# Designing a minibinder for a MaoC family protein

The target, a MaoC family dehydratase N-terminal domain-containing protein from Pseudomonadota: MPMEHEAEANGLSQRRIRVELGQLKLFAKAIGETNPIYFDRAAAEAAGLPAPLAPPTFSYSLGVLAFGSESWSEELGIDPEHLLHGEQAFESFHPIYAEDELLLQRRVVDQYEKKGGRLSFVVVETELTNQRSELCVRARMVGVIQNA

The 93-residue starting binder: MKVKLERLRGSKAIGVRAKYKLTLRPPWQDDDDDDAGYQYYYFQEPEDTRHFLGQIRAAWLQKVAGDEKLREEIIAEVQEAKDKLARLAEEEQ

Computed backbone of the complex, before any changes:
Amino acid sequence: MPMEHEAEANGLSQRRIRVELGQLKLFAKAIGETNPIYFDRAAAEAAGLPAPLAPPTFSYSLGVLAFGSESWSEELGIDPEHLLHGEQAFESFHPIYAEDELLLQRRVVDQYEKKGGRLSFVVVETELTNQRSELCVRARMVGVIQNA
Amino acid sequence: MKVKLERLRGSKAIGVRAKYKLTLRPPWQDDDDDDAGYQYYYFQEPEDTRHFLGQIRAAWLQKVAGDEKLREEIIAEVQEAKDKLARLAEEEQ
């Protein structure tokens, strides 16, 4: 039975991960961010934030921690040697803060072919939602599969 | 190695309307690889783009520990992209 009806709509997994302040401090240092709202509670509170702010692209690192770099392709049964994985886009909505508990949800949102079926394209969308059900980040990536 | 930042002019990128495109090729993929080896990242906000450039610098510097010349090249290439980003973002005000 082809997998198009079974996995494409709702087959990808979800994960929960907590944003740890210690990881944010190391991340801010590593990327050269010196604004203390990203790592110091008092500075964040003085700026009107509930906690230190996670840079929005920290979500990319959270995705790797939560799912592993290739897990979505394994869930779809895609041979990783045929997966080119070329593009990602990020949309930011609600901020992510230290100590947030994020729900990461991935789903296939589109599939198509080019070059007479030699290339298949799978579009996977990952959404990060906080513990208050607010959407924080939507990442969309294109997996390009080279067929024989 | 490639770090290239571009301003986009209103087209959708993989279904998302983005303002900035970052084209990357890590330095450990500089040998003769016919796949291009490029990764493309698209962002709406300059702040997101700037932070991602910092993440890339950090990740690449960690991978090439011990090669001081290559580390300096990574820092310079990422800084050049950050400087271009700042100029492009200022033009948006």

The site has two parts. The target's strand from Gly86 to Phe90 pairs with the binder's third strand, beside a binder loop carrying Ile14 and Val16. A largely helical target surface, including Phe27, Ile31, Glu33, Thr57 and Tyr60, receives the binder's first helix.

All complexes here are modeled, and the binding outcomes are predictions rather than measurements. Mutations are always in the binder, and each mutant is compared with the parent sequence, the best design so far.

## 1. Ile14Leu and Gln55Ile

What do these loop and helix mutations do? Predicted binding is essentially unchanged, so the parent sequence stays. Leucine keeps isoleucine's target neighbors, including Ala89 and Val142. Ile55 gives up contact with target Ile31 and hydrogen bonds to Thr57, suggesting these are dispensable here.

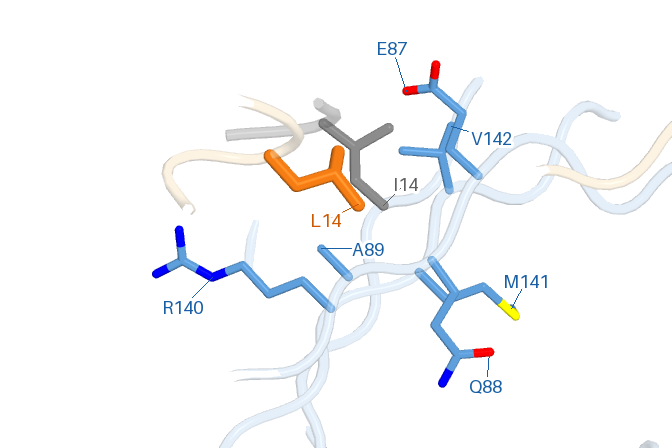
Ile14Leu is shown with the old side chain gray, the new one orange, and target residues including Ala89 and Val142 blue. These views use one predicted model apiece and draw its polar contacts as dashes; a bond that most other predictions lack is treated as absent in the text.

## 2. Val16Tyr and Phe52Val

What if the loop gains a ring and the helix loses one? Predicted binding is greatly reduced. Tyr16 reaches additional target residues, Phe90 and Arg138, but Val52 loses target Tyr60. The missing aromatic contact may matter, though either mutation could be responsible.

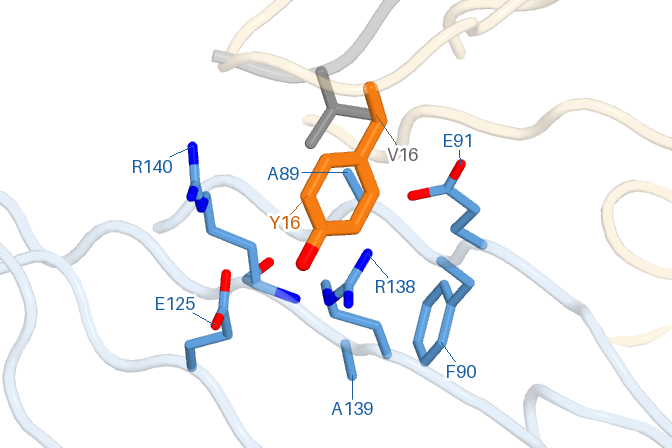
Val16Tyr appears with target Phe90, Glu91 and Arg138.

## 3. Phe52Val and Arg57Met

How does Phe52Val fare alongside another helix mutation? This mutant also comes out far behind in the prediction. Val52 again loses target Tyr60, and binder Gln55 loses target Thr57. Met57 forfeits only a glancing contact with target Ala30, making the shared valine the likelier cause.

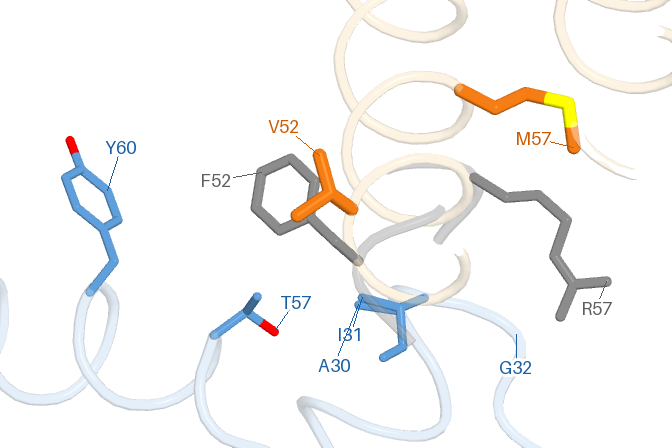
Phe52Val and Arg57Met appear with target Ala30, Thr57 and Tyr60.

## 4. Val16Pro and Phe52Trp

What about proline in the loop and tryptophan in the helix? Predicted binding is improved, and this becomes the parent sequence. Trp52 keeps target Thr57 and Tyr60 and adds Phe90, its larger ring bridging both parts of the site. Pro16 makes less contact than valine, but binder Arg17 and Gln44 gain hydrogen bonds to the backbone of target Ser92. Either mutation may contribute.

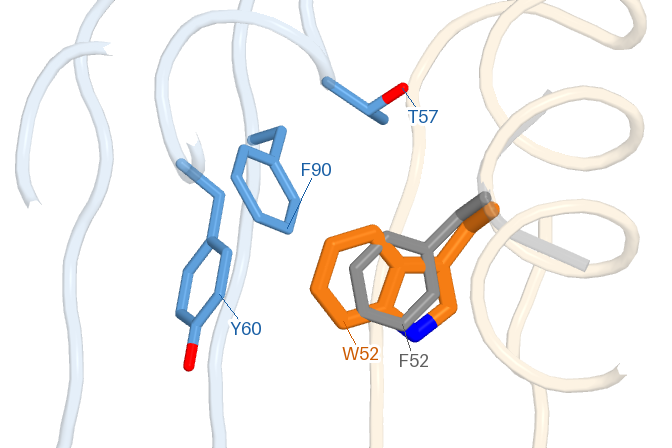
Phe52Trp is shown with target Thr57, Tyr60 and Phe90.

## 5. His51Phe and Gly54Ile

How does a more hydrophobic helix fare? Predicted binding holds level, and neither mutation is kept. Phe51 occupies histidine's place against target Ile31, Tyr38 and Pro55 without its hydrogen bond to Glu33, while Ile54 rests against target Ile31. Added nonpolar contact may offset the lost bond.

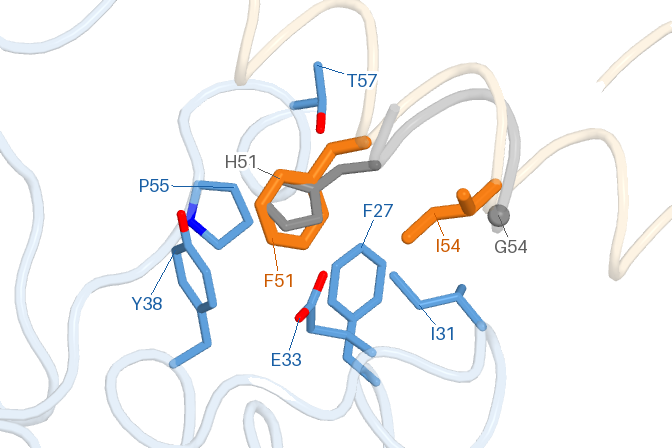
His51Phe and Gly54Ile appear with target Ile31, Glu33 and Tyr38.

## 6. Glu47Phe and Arg50Lys

What follows from replacing two charged helix residues? The pair is predicted to impair binding. Phe47 removes a negative charge near target Glu33 and meets Pro55 and Pro56, while Lys50 retains the salt bridge to Glu33. Binder Gln55 loses its hydrogen bond to target Thr57, but mutant 1 tolerates that, so the cause is unclear.

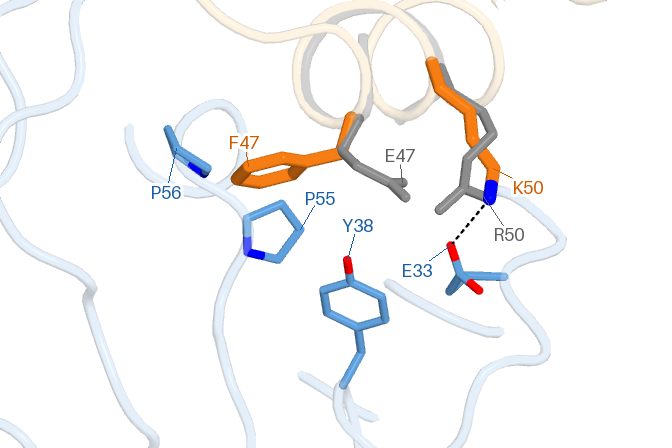
Glu47Phe and Arg50Lys appear with target Glu33, Pro55 and Pro56.

## 7. Phe43Glu and Gln55Arg

What do new charges in the strand and helix do? They are predicted to destabilize the complex severely, and the binder cannot be placed reliably. Previously, Phe43 lay against target Thr57 and Phe90, and Gln55 against Phe27 and Ile31. Burying charges on this largely nonpolar surface is probably costly.

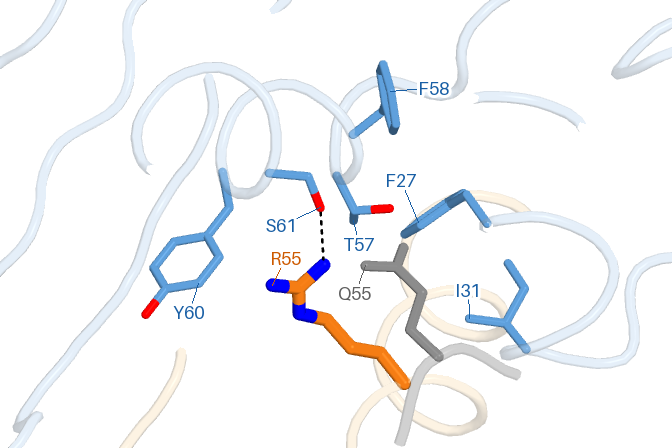
Gln55Arg is shown with target Phe27, Ile31 and Thr57.

## 8. Ala58Gly and Asp83Asn

What happens with one mutation in each of two helices? The result is computed to be strongly unfavorable. Gly58 loses a faint contact with target Ala30, position 83 has no lasting contact either way, and binder Arg17 releases target Ser92 and Phe93. Glycine may loosen the first helix.

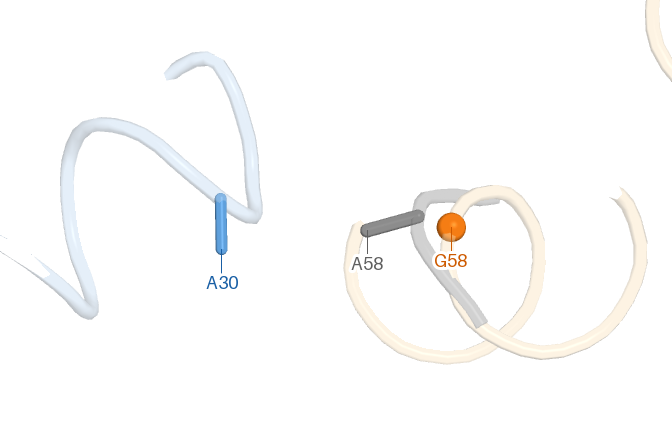
Ala58Gly appears with target Ala30.

## 9. Pro16Ala and Tyr38Ala

How do two loop alanines fare? Predicted binding is reduced. Ala16 meets target Glu91, Ala38 skims target His85 much as tyrosine did, and binder Arg17 loses target Phe93. These small shifts offer no clear explanation.

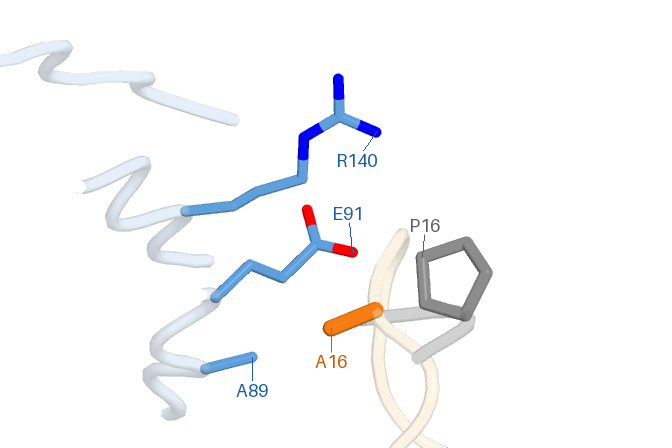
Pro16Ala is shown with target Ala89, Glu91 and Arg140.

## 10. Pro16Leu and Tyr38Phe

What about leucine and phenylalanine at those positions? Predicted binding is about the same, so the parent sequence stands. Leu16 covers more of the target, including Ala89 and Arg138, while Phe38 stays peripheral. Binder Arg17 trades target Ser92 and Phe93 for a salt bridge with Glu91, so gains and losses may cancel.

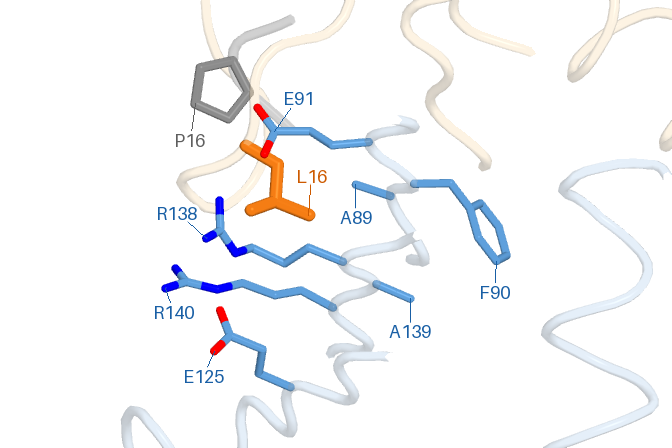
Pro16Leu appears with target Ala89, Glu91 and Arg138.

## 11. Tyr42Trp and Gln44His

What comes of altering the third strand and the loop after it? The prediction is roughly a tie, and neither mutation is kept. Trp42 preserves tyrosine's hydrogen bond to target Glu87 and backbone pairing with Gln88 and Phe90, suggesting either ring fits. His44 exchanges a hydrogen bond to target Ser92 for contact with Glu91.

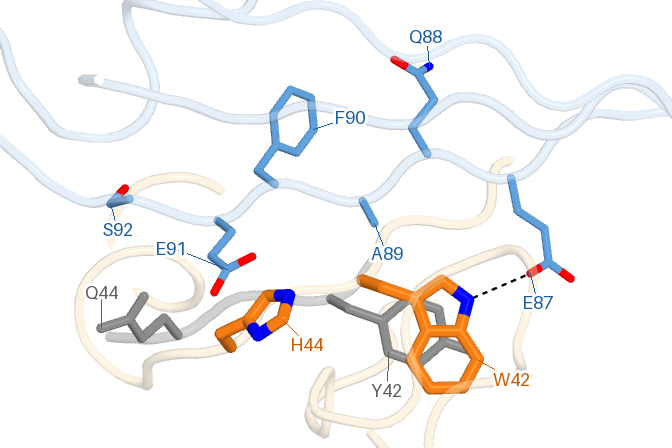
Tyr42Trp and Gln44His appear with target Glu87 through Ser92.

## 12. Gln39His and Tyr41Lys

How does the third strand take these mutations? Predicted binding is sharply reduced. His39 keeps the contact with target His85, and Lys41 still meets target Gln88, even adding a hydrogen bond. A flexible, charged chain may substitute poorly for tyrosine's flat ring, although its effect is not isolated.

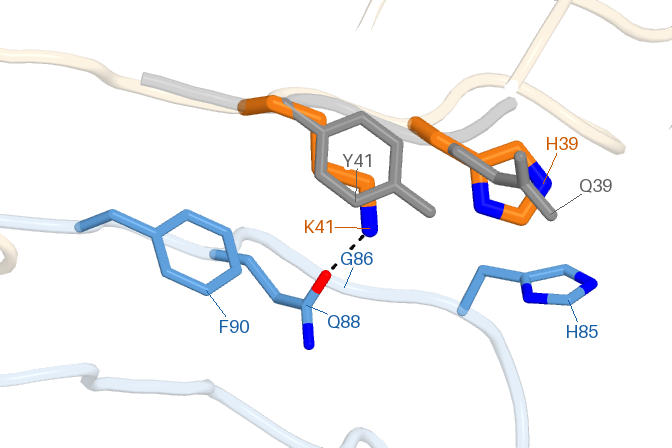
Tyr41Lys and Gln39His appear with target His85, Gln88 and Phe90.

## 13. Ile14Met and Gly54Asn

What do methionine in the loop and asparagine in the helix bring? The mutant falls far behind in the prediction. Met14 keeps the same target neighbors. Asn54 presses against target Ile31, while binder His51 loses that residue and binder Phe43 loses target Thr57. Asparagine might disturb the helix's seating, but size alone is an unlikely reason, since mutant 5 accommodates isoleucine.

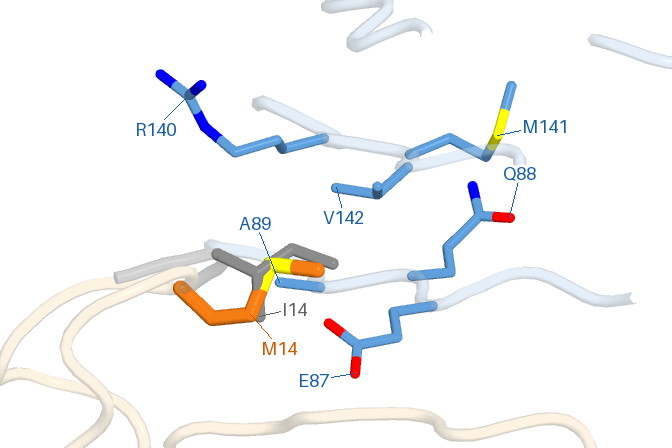
Ile14Met is shown with target Ala89, Arg140 and Val142.

## 14. Ala13Ile and Gly15Asp

What if two small loop residues grow? Predicted binding hardly moves, and the parent sequence stays. Ile13 loses alanine's slight contact with target Arg140, and Asp15 sits against the like-charged target Glu91. A new salt bridge from binder Arg17 to Glu91 may compensate for this and for lost hydrogen bonds to target Ser92.

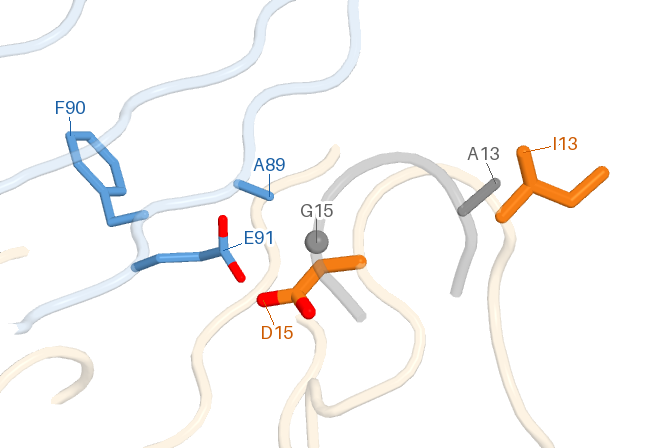
Gly15Asp and Ala13Ile appear with target Ala89, Phe90 and Glu91.

## 15. Tyr40Arg and Glu90Ala

What is the effect of these third-strand and second-helix mutations? Predicted binding is effectively unchanged, and the mutant is set aside. Arg40 keeps tyrosine's contact with target Glu87 and backbone pairing with Gln88, adding pairing with Gly86. Such pairing needs no aromatic side chain. Binder position 90 stays off the interface.

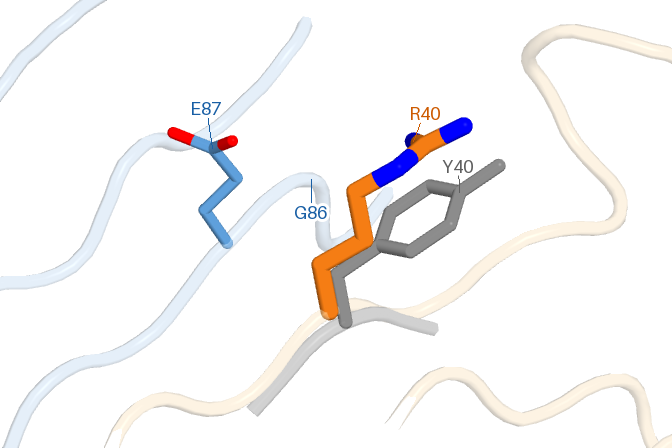
Tyr40Arg is shown with target Gly86 and Glu87.

## 16. Leu5Val and Tyr40Arg

How does Tyr40Arg fare with a first-strand mutation? The pair comes out ahead in the prediction and becomes the parent sequence. Arg40 keeps backbone pairing with target Gln88 but loses Glu87, and neither leucine nor valine at position 5 engages the target. The contacts do not explain the gain; given mutant 15, Val5 may act through the binder's own fold.

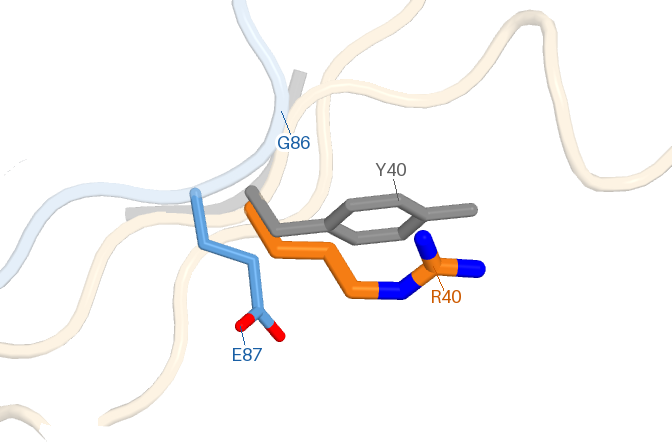
Tyr40Arg appears with target Gly86 and Glu87.

## 17. Gln55Glu and Ala58Ile

What do an acid and a branched residue do in the first helix? They are computed to be unfavorable and are not kept. Glu55 retains glutamine's contacts with target Phe27, Ile31 and Thr57, and Ile58 meets target Ala30 more fully. Charge beside nonpolar residues may be the cost, consistent with mutant 7, though isoleucine could contribute.

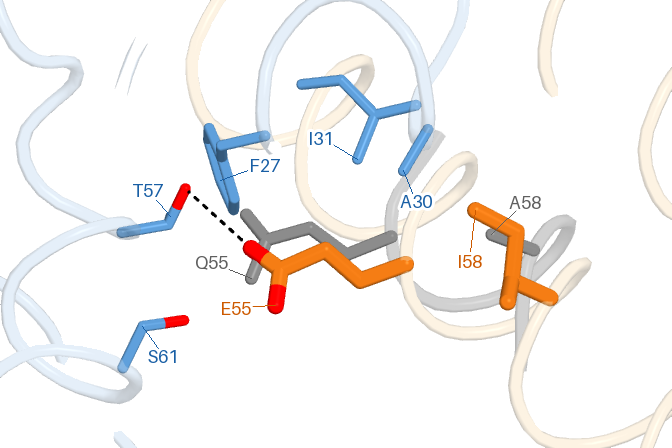
Gln55Glu and Ala58Ile appear with target Phe27, Ala30, Ile31 and Thr57.

## What this target wants

Mutant 16 is the best design, carrying Leu5Val, Val16Pro, Tyr40Arg and Phe52Trp. Its interface is confidently modeled, and its predicted binding is greatly improved over the start.

Its sequence is: MKVKVERLRGSKAIGPRAKYKLTLRPPWQDDDDDDAGYQRYYFQEPEDTRHWLGQIRAAWLQKVAGDEKLREEIIAEVQEAKDKLARLAEEEQ

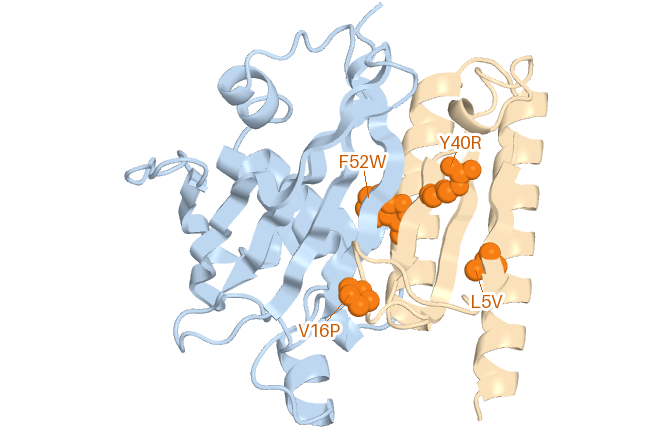
The final complex shows the target in pale blue and the binder in pale orange, with side chains that differ from the start as orange spheres.

The predictions favor a binder strand whose positions 40 and 42 pair with the backbone of target Gln88 and Phe90. Position 40 accepts tyrosine or arginine, and the best design keeps rings at 41 through 43. Nearby, binder position 14 suits isoleucine or leucine, while Arg17 and Gln44 hydrogen-bond to target Ser92.

In the binder's helix, they favor a large aromatic at 52 reaching target Tyr60 and Phe90, histidine or phenylalanine at 51, and an uncharged residue at 55, with Arg50 pairing with target Glu33. They argue against valine at 52, charges at 41, 43 or 55, glycine at 58, and Met14 combined with Asn54, although each warning rests on paired mutations.